The starting design is an 88-residue helical minibinder against the bacterial UPF0235 protein NCTC10738_00227.

Target sequence, possibly one domain of the protein: MKAVSWEQQDLLLNLYIQPKASRDQLVGLHGEEFKVAITAPPVDGKANAHLTKYLSKAFKVPKGQIAIVKGELGRHKQVRIEAPKILPAEIEALL

Starting design: SERERIIKELLREKLREIEEVYRAKLGELKDEGFRKKLEKKFEEIRRTFERAIEHKAHKLSEEDVLDMYEYHLEWFLPAFEELKRAEQ

This is the structural model for those sequences.
């Protein structure tokens, strides 16, 4: 399983989410997943909304082009980003 | 469905486990203000699990429930430690 891979024009991310972080960060590989630290709590959908916003900024895509495909309520999440044109260096390095 | 019932029971079991952790950690705090802050955090977890039981069980696996359990503890325990440090 790859932490980051292409499905045609879409980017698939297998993420390990670290909650209760001091800042949002694209950290790096964590096993077969890519670790993302976030400041938002896991409750009330706050973590997912925050993650989507963070990835929207990092990949410069509208939030509507980002979907959490698996792991909505957990820390192991699969995210699809539709047709990103810009990749953060930490992500590009893994392709 | 039977699968959905099993998932709901597992969610309830894991919530009870988190509640046991909460009550033990609550007993370690002396300040009423910090105790109330911890209580509020646990109630947010309780609501999240209760909503999952009511609205999400049909699309969760047992692995998803265990992941959810660990995720909330990984948030809750450091939050408790911050409160305990503030008490000194």
């Amino acid at each position: 399983m790859k932490a980051v891979s292409w499905e045609q024009q879409d980017l698939l991310l297998n993420l390990y989410i670290q909650p209760k972080a001091s800042r949002d960060q694209l950290v790096g590989l964590h096993g077969e997943e890519f670790k993302v630290a976030i400041t938002a709590p896991p409750v009330d959908g706050k973590a997912n909304a925050h993650l989507t916003k963070y990835l929207s900024k990092a990949f410069k895509v509208p939030k509507g082009q980002i979907a959490i495909v698996k792991g909505e309520l957990g820390r192991h999440k699969q995210v699809r980003i539709e047709a990103p044109k810009i990749l953060p260096a930490e992500i590009e390095a893994l392709l | 469905s039977e699968r959905e019932r099993i998932i709901k029971e597992l969610l309830r079991e894991k919530l009870r486990e988190i509640e046991e952790v909460y009550r033990a950690k609550l007993g370690e705090l002396k300040d009423e203000g910090f105790r109330k802050k911890l209580e509020k955090k646990f109630e947010e977890i309780r609501r999240t699990f209760e909503r999952a039981i009511e609205h999400k069980a049909h699309k969760l696996s047992e692995e998803d429930v265990l992941d959810m359990y660990e995720y909330h503890l990984e948030w809750f325990l450091p939050a408790f430690e911050e409160l305990k440090r503030a008490e000194q």

Every structure and outcome here is a computer prediction, with no laboratory measurement behind it.

The binder lays its second and third helices against a site made mostly of target loops. On helix 3, binder D67 hydrogen-bonds to the backbone of target R75 and H76, while binder Y71 and W75 lie against a patch that includes target P19 and P42. Acidic side chains on this helix pair with target K20 and R75. Helix 2 runs past target V43 and D44 and on to target E72 and L73.

Each round mutates the working design, meaning the best design so far. Mutations always refer to the binder.

## Round 1: P78->I

Binder P78, in helix 3, only grazes target K20. Is P78->I a predicted upgrade over the starting design?

Result: Yes, it's an upgrade in the model, and it becomes the working design. Binder I78 and A79 both rest against target K20, although binder E44 loses a salt bridge to target K46. Isoleucine probably offers more surface to the lysine's hydrocarbon stem, and removing proline may also steady the helix.

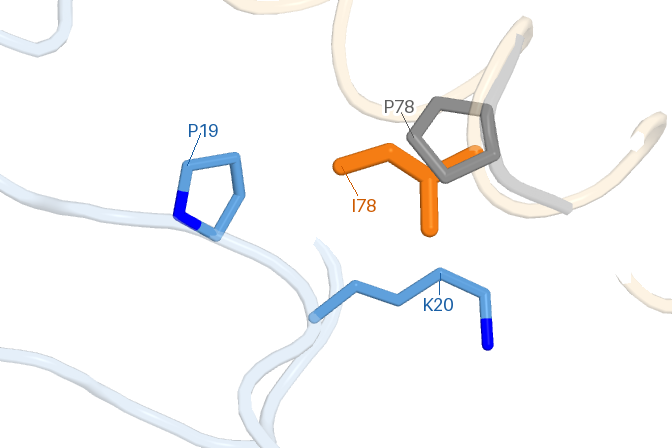
P78->I beside target P19 and K20, with the old side chain gray, the new one orange and target residues blue. Only one of the repeated predictions is pictured each time, with dashes for its possible hydrogen bonds; the description keeps to bonds found in a majority of the models.

## Round 2: D67->Y

Binder D67, in helix 3, touches target G74 and H76 and hydrogen-bonds to the backbone of target R75 and H76. Would the binder be expected to bind better or worse after D67->Y?

Result: Far worse, by prediction. The model cannot place the variant reliably. A small carboxylate suits backbone NH groups, and a bulky tyrosine probably cannot reproduce those bonds.

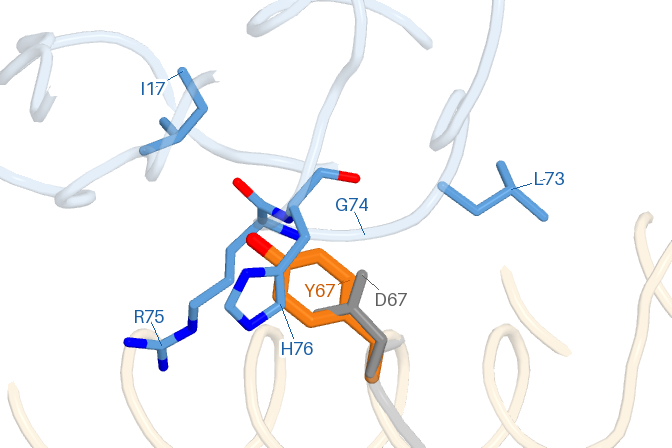
D67->Y overlaid on the earlier design's pose, near target G74, R75 and H76.

## Round 3: Y71->D + E82->W

In helix 3, binder Y71 contacts target I17, P19, P42, G74 and R75, while binder E82 leans on target K20 and forms a salt bridge with it. Is the Y71->D + E82->W variant predicted to bind worse than the working design?

Result: Yes, much worse, with no dependable binding arrangement in the model. Aspartate puts a charge on a largely nonpolar patch, and tryptophan removes a charge pair. Either could contribute, and this round cannot separate them.

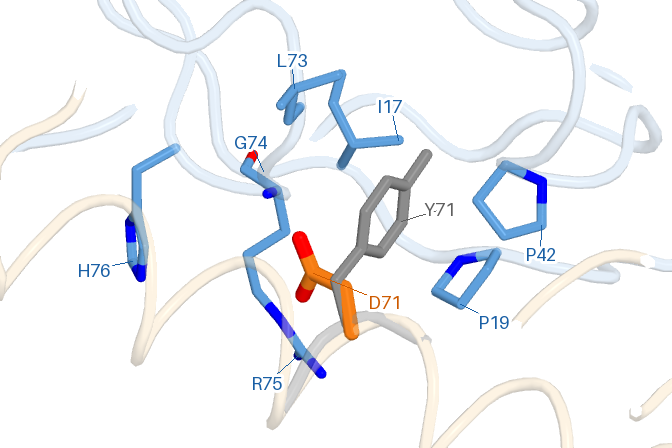
Y71->D superimposed on the earlier design's pose, among target I17, P19, P42 and R75.

## Round 4: Y71->W + E74->D

Binder Y71 covers the patch around target P19 and P42. A helical turn away, binder E74 touches target P19 and pairs with target R75. Does Y71->W + E74->D damage predicted binding?

Result: It doesn't; computed binding is stable, and the working design stays unchanged. Binder W71 keeps the tyrosine's partners and adds target A47, L73 and K77, while binder D74 retains the salt bridge. Other contacts appear, including binder I78 with target P19, but binder W75, I78 and A79 stop resting on target K20. The gains and losses may cancel.

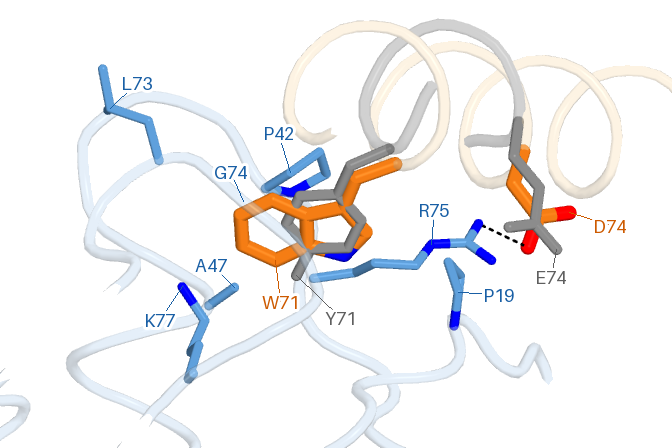
Y71->W + E74->D with target P19, P42, A47, R75 and K77.

## Round 5: R47->N + D67->W

Binder R47, in helix 2, brushes target D44, and binder D67 bonds to the backbone of target R75 and H76. Is R47->N + D67->W an upgrade for predicted binding?

Result: No, it's a steep downgrade, and the model leaves the binder's position uncertain. Losing the aspartate's hydrogen bonds is the likelier cause, given round 2, but a cost from R47->N cannot be excluded.

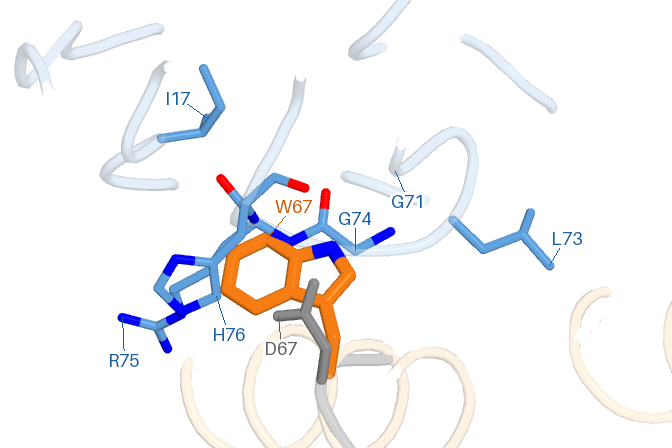
D67->W laid onto the earlier design's pose, beside target L73, G74, R75 and H76.

## Round 6: Y71->F

Binder Y71 sits against target I17, P19, P42, G74 and R75. Would modelled binding be better or worse after Y71->F, which removes its hydroxyl?

Result: Neither; it is expected to be similar, and tyrosine stays. Phenylalanine reaches the same target residues, suggesting that the ring does the work and the hydroxyl adds little.

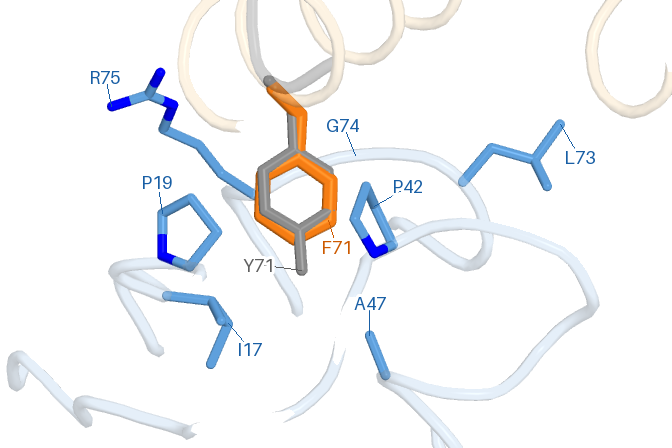
Y71->F among target I17, P19, P42, G74 and R75.

## Round 7: T48->R

In the working design, binder T48 on helix 2 makes only glancing contact with target V43 and D44. Is the T48->R variant worse at binding in the model?

Result: Yes, it is predicted to be far worse, and no trustworthy complex emerges. Although arginine could in principle pair with target D44, it may be too large for this spot or be repelled by nearby target K46.

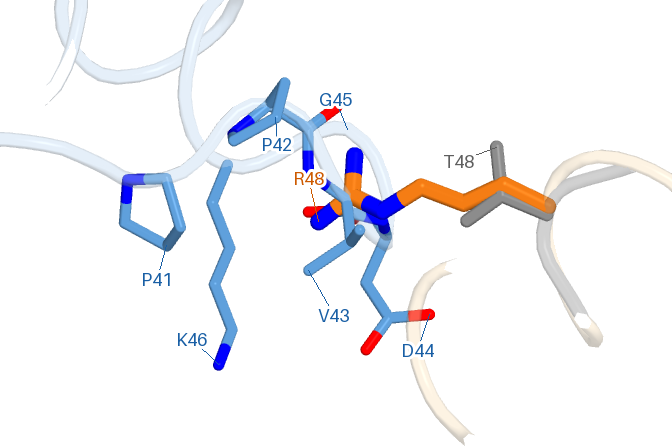
T48->R overlaid on the earlier design's pose, facing target V43, D44 and K46.

## Round 8: Y71->Q + A79->Q

Binder Y71 lies over target I17, P19 and P42, and binder A79, farther along helix 3, touches target K20. Does Y71->Q + A79->Q harm predicted binding?

Result: It does; computed binding suffers badly, and the binder has no clear placement. Loss of the aromatic ring is a plausible cause, though the pair alone does not show which mutation is responsible.

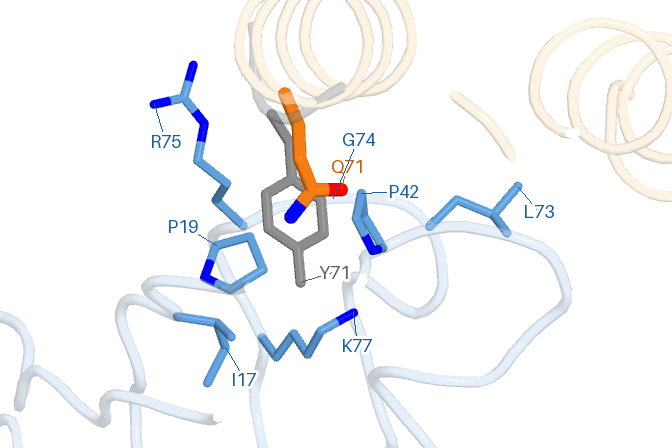
Y71->Q near target I17, P19, P42 and R75.

## Round 9: Y71->Q

Binder Y71, with its ring against target P19 and P42, now changes by itself. Is Y71->Q a predicted upgrade over the working design?

Result: No, it's a large downgrade, again without a reliable modelled complex. This mutation is enough to do the damage without A79->Q. A flexible, polar glutamine probably cannot stand in for a broad, flat ring against the target's prolines.

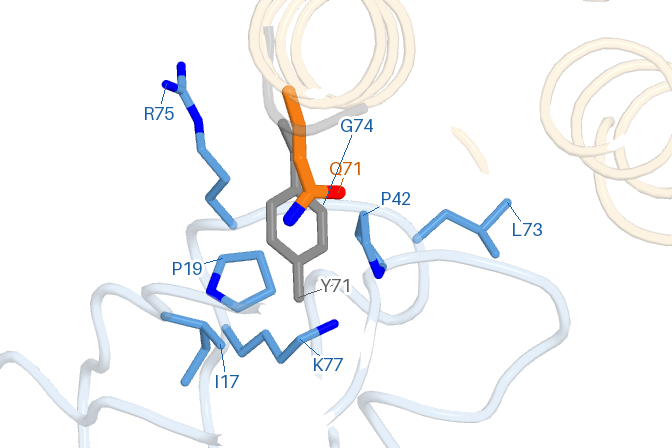
Y71->Q with target P19, P42, G74 and R75.

## Round 10: A52->P

Binder A52, in helix 2, lies just within reach of target L73. Would predicted binding be better or worse after A52->P?

Result: Worse, according to the model. Proline keeps the faint contact, but binder K56 no longer rests against target L73. Proline lacks the backbone NH needed for helical hydrogen bonding, so it may distort the helix and shift the next turn.

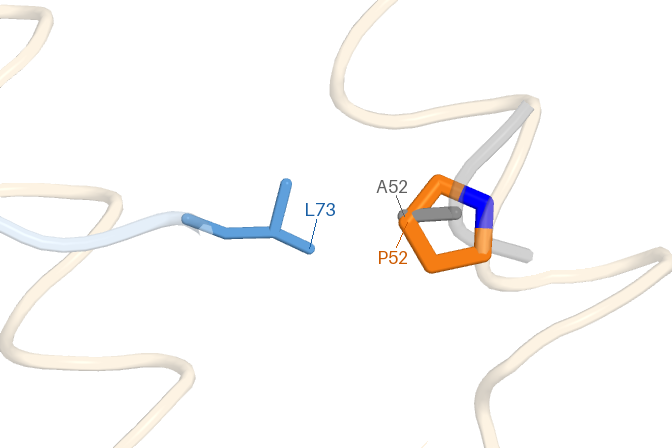
A52->P next to target L73.

## Round 11: I78->E + E82->M

Binder I78 and E82 both touch target K20 from helix 3, the latter also through a salt bridge. Is the I78->E + E82->M variant expected to bind worse than the working design?

Result: Yes, predicted binding is worse. Binder E78 finds no lasting partner, binder M82 only skims target A21, and binder W75 and A79 lose their contact with target K20. Moving the negative charge back one turn apparently fails to preserve the hold on that lysine, though neither mutation can be blamed alone.

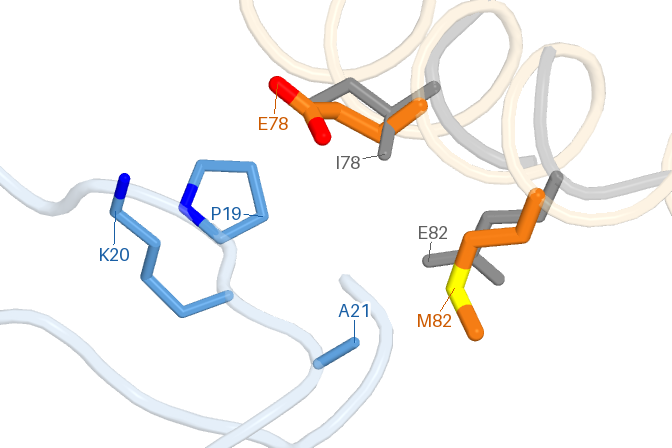
I78->E + E82->M beside target P19, K20 and A21.

## Round 12: M68->F

Binder M68, in helix 3, rests on target L73. Does M68->F damage modelled binding?

Result: It does; predicted binding falls sharply. Yet phenylalanine still touches target L73, and binder E70 gains a salt bridge with target R75, so the contacts do not explain the drop. A rigid ring may fit less comfortably than flexible methionine.

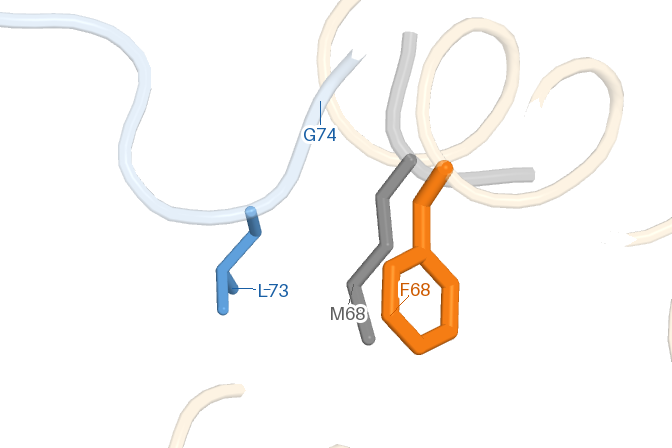
M68->F with target L73 and G74.

## Round 13: D67->A

Binder D67 sits against target G74 and H76, bonded to the backbone of target R75 and H76. Is D67->A an upgrade for computed binding?

Result: No, it's a severe predicted downgrade, with no convincing placement on the target. Since small alanine fares badly just as tyrosine does, crowding cannot be the whole explanation. The missing carboxylate and its hydrogen bonds are the likely common cause.

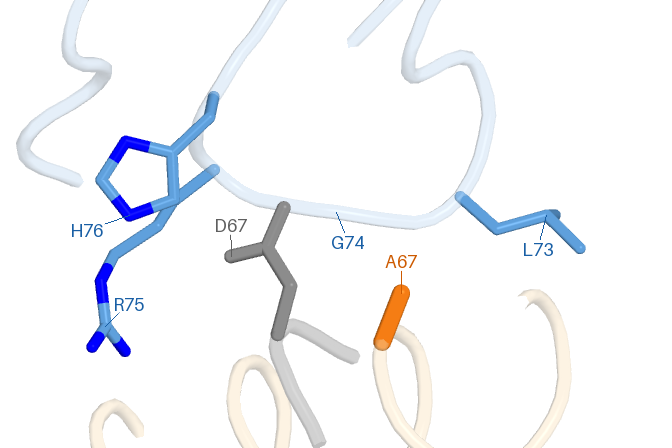
D67->A beside target L73, G74, R75 and H76.

## Round 14: E74->D + W75->Y

In helix 3, binder E74 touches target P19 and pairs with target R75, while binder W75 spans target P19, K20, P41 and P42. Would the model favor or disfavor binding after E74->D + W75->Y?

Result: Neither; predicted binding is similar, and the pair is not carried forward. Both positions lose target P19, but binder D74 lies against target R75 and keeps the salt bridge, and binder Y75 still covers target K20, P41 and P42. A shorter acid and a smaller ring seem sufficient.

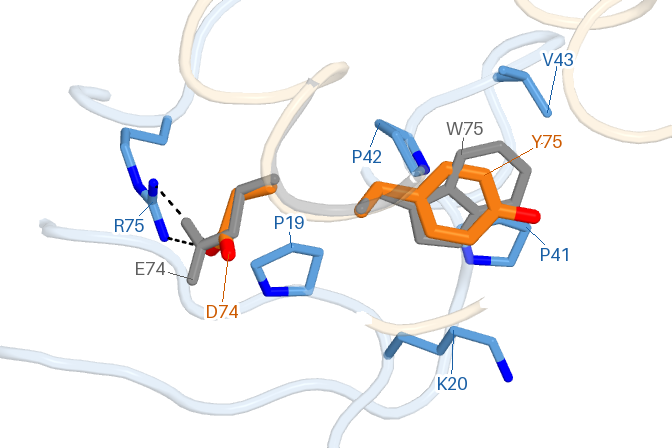
E74->D + W75->Y with target P19, K20, P41, P42 and R75.

## Round 15: A79->E

Binder A79 sits against target K20. Is the A79->E variant predicted to bind worse than the working design?

Result: No, they're comparable in the model, so alanine remains. Glutamate forms a salt bridge with target K20, and binder W75 picks up target V43. The new bridge may add little because binder E82 already pairs with that lysine.

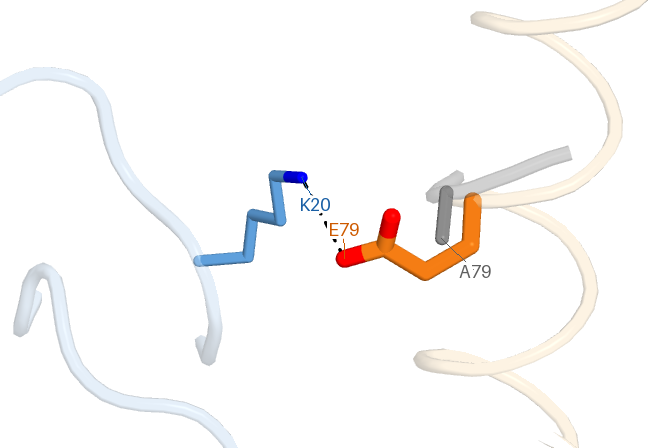
A79->E next to target K20.

## Round 16: R51->K

Binder R51, in helix 2, forms a salt bridge with target D44. Does R51->K weaken predicted binding?

Result: It doesn't; modelled binding holds steady, and arginine is retained. Lysine makes the same bridge, suggesting that either long, positive side chain serves here.

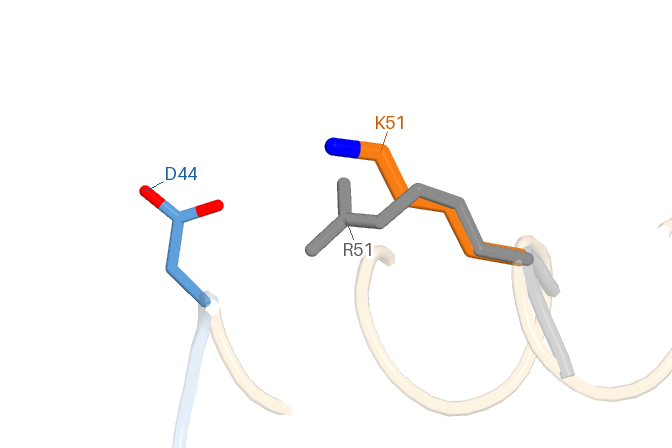
R51->K facing target D44.

## Round 17: M68->I

Binder M68 makes nonpolar contact with target L73. Is M68->I an expected upgrade over the working design?

Result: No, it's a predicted downgrade. Isoleucine still meets target L73, but binder L60, in the loop before helix 3, no longer does. The branched side chain may disturb how this particular design settles around the target's leucine.

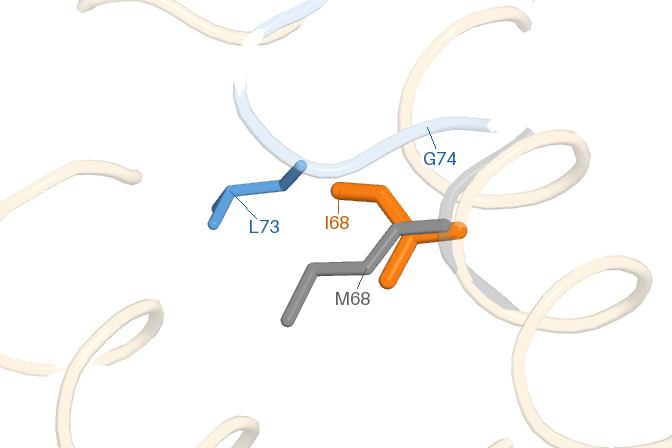
M68->I beside target L73 and G74.

## Round 18: E44->G + T48->V

In helix 2, binder E44 touches target V43 and sits near target D44, which is also negative. Binder T48 lightly brushes both. Would the binder be expected to bind better or worse after E44->G + T48->V?

Result: Better, by prediction, and both mutations join the working design. Binder V48 now sits against target V43, which binder G44 scarcely reaches. Relief of charge repulsion and a nonpolar valine-to-valine contact are both plausible reasons, but their shares are unknown.

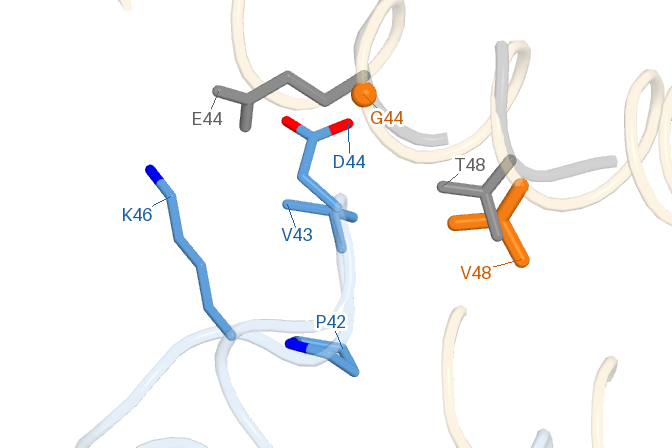
E44->G + T48->V with target P42, V43, D44 and K46.

## Round 19: M68->I

In the updated working design, binder M68 still rests on target L73. Is the M68->I variant predicted to be worse at binding in this setting?

Result: No, the two are comparable in the model, and methionine stays. Binder I68 keeps target L73, binder K56 loses it, and binder W75 gains target V43. Binder L60 loses no contact this time. The contrast with round 17 suggests that isoleucine's cost depends on the rest of the interface.

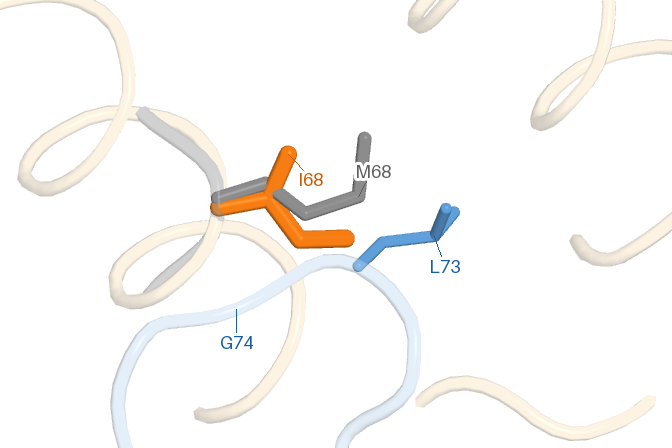
M68->I near target L73 and G74.

## The final design and its interface

The best design carries E44->G + T48->V + P78->I, from rounds 1 and 18. It is predicted to bind far better than the start, and its interface is modelled with confidence.

Final sequence: SERERIIKELLREKLREIEEVYRAKLGELKDEGFRKKLEKKFEGIRRVFERAIEHKAHKLSEEDVLDMYEYHLEWFLIAFEELKRAEQ

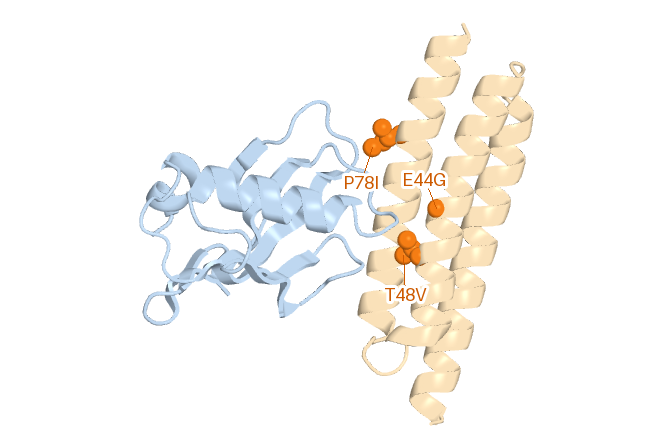
The whole final complex, with the target pale blue, the binder pale orange and side chains that differ from the start shown as orange spheres.

The predictions favor two anchors on binder helix 3. One is aspartate at position 67, hydrogen-bonded to the backbone of target R75 and H76. The other is an aromatic ring at position 71, against target I17, P19 and P42. Tyrosine and phenylalanine serve about equally, as does tryptophan when accompanied by E74->D.

Around these anchors, the favored designs have an acid at binder position 74 for target R75 and an aromatic at binder position 75 for target P41 and P42. Target K20 appears to suit a combination of nonpolar contact from binder I78 and an opposite charge from binder E82. Methionine is the most dependable choice tried at binder position 68, against target L73. On binder helix 2, the predictions favor G44 together with V48 beside target V43, and arginine or lysine at binder position 51 for target D44, which binder R47 also pairs with in the final design.

In the binder, the predictions argue against replacing D67, putting a nonaromatic polar residue at 71, arginine at 48 or phenylalanine at 68, using proline at helical positions 52 or 78, and giving up the contacts around target K20.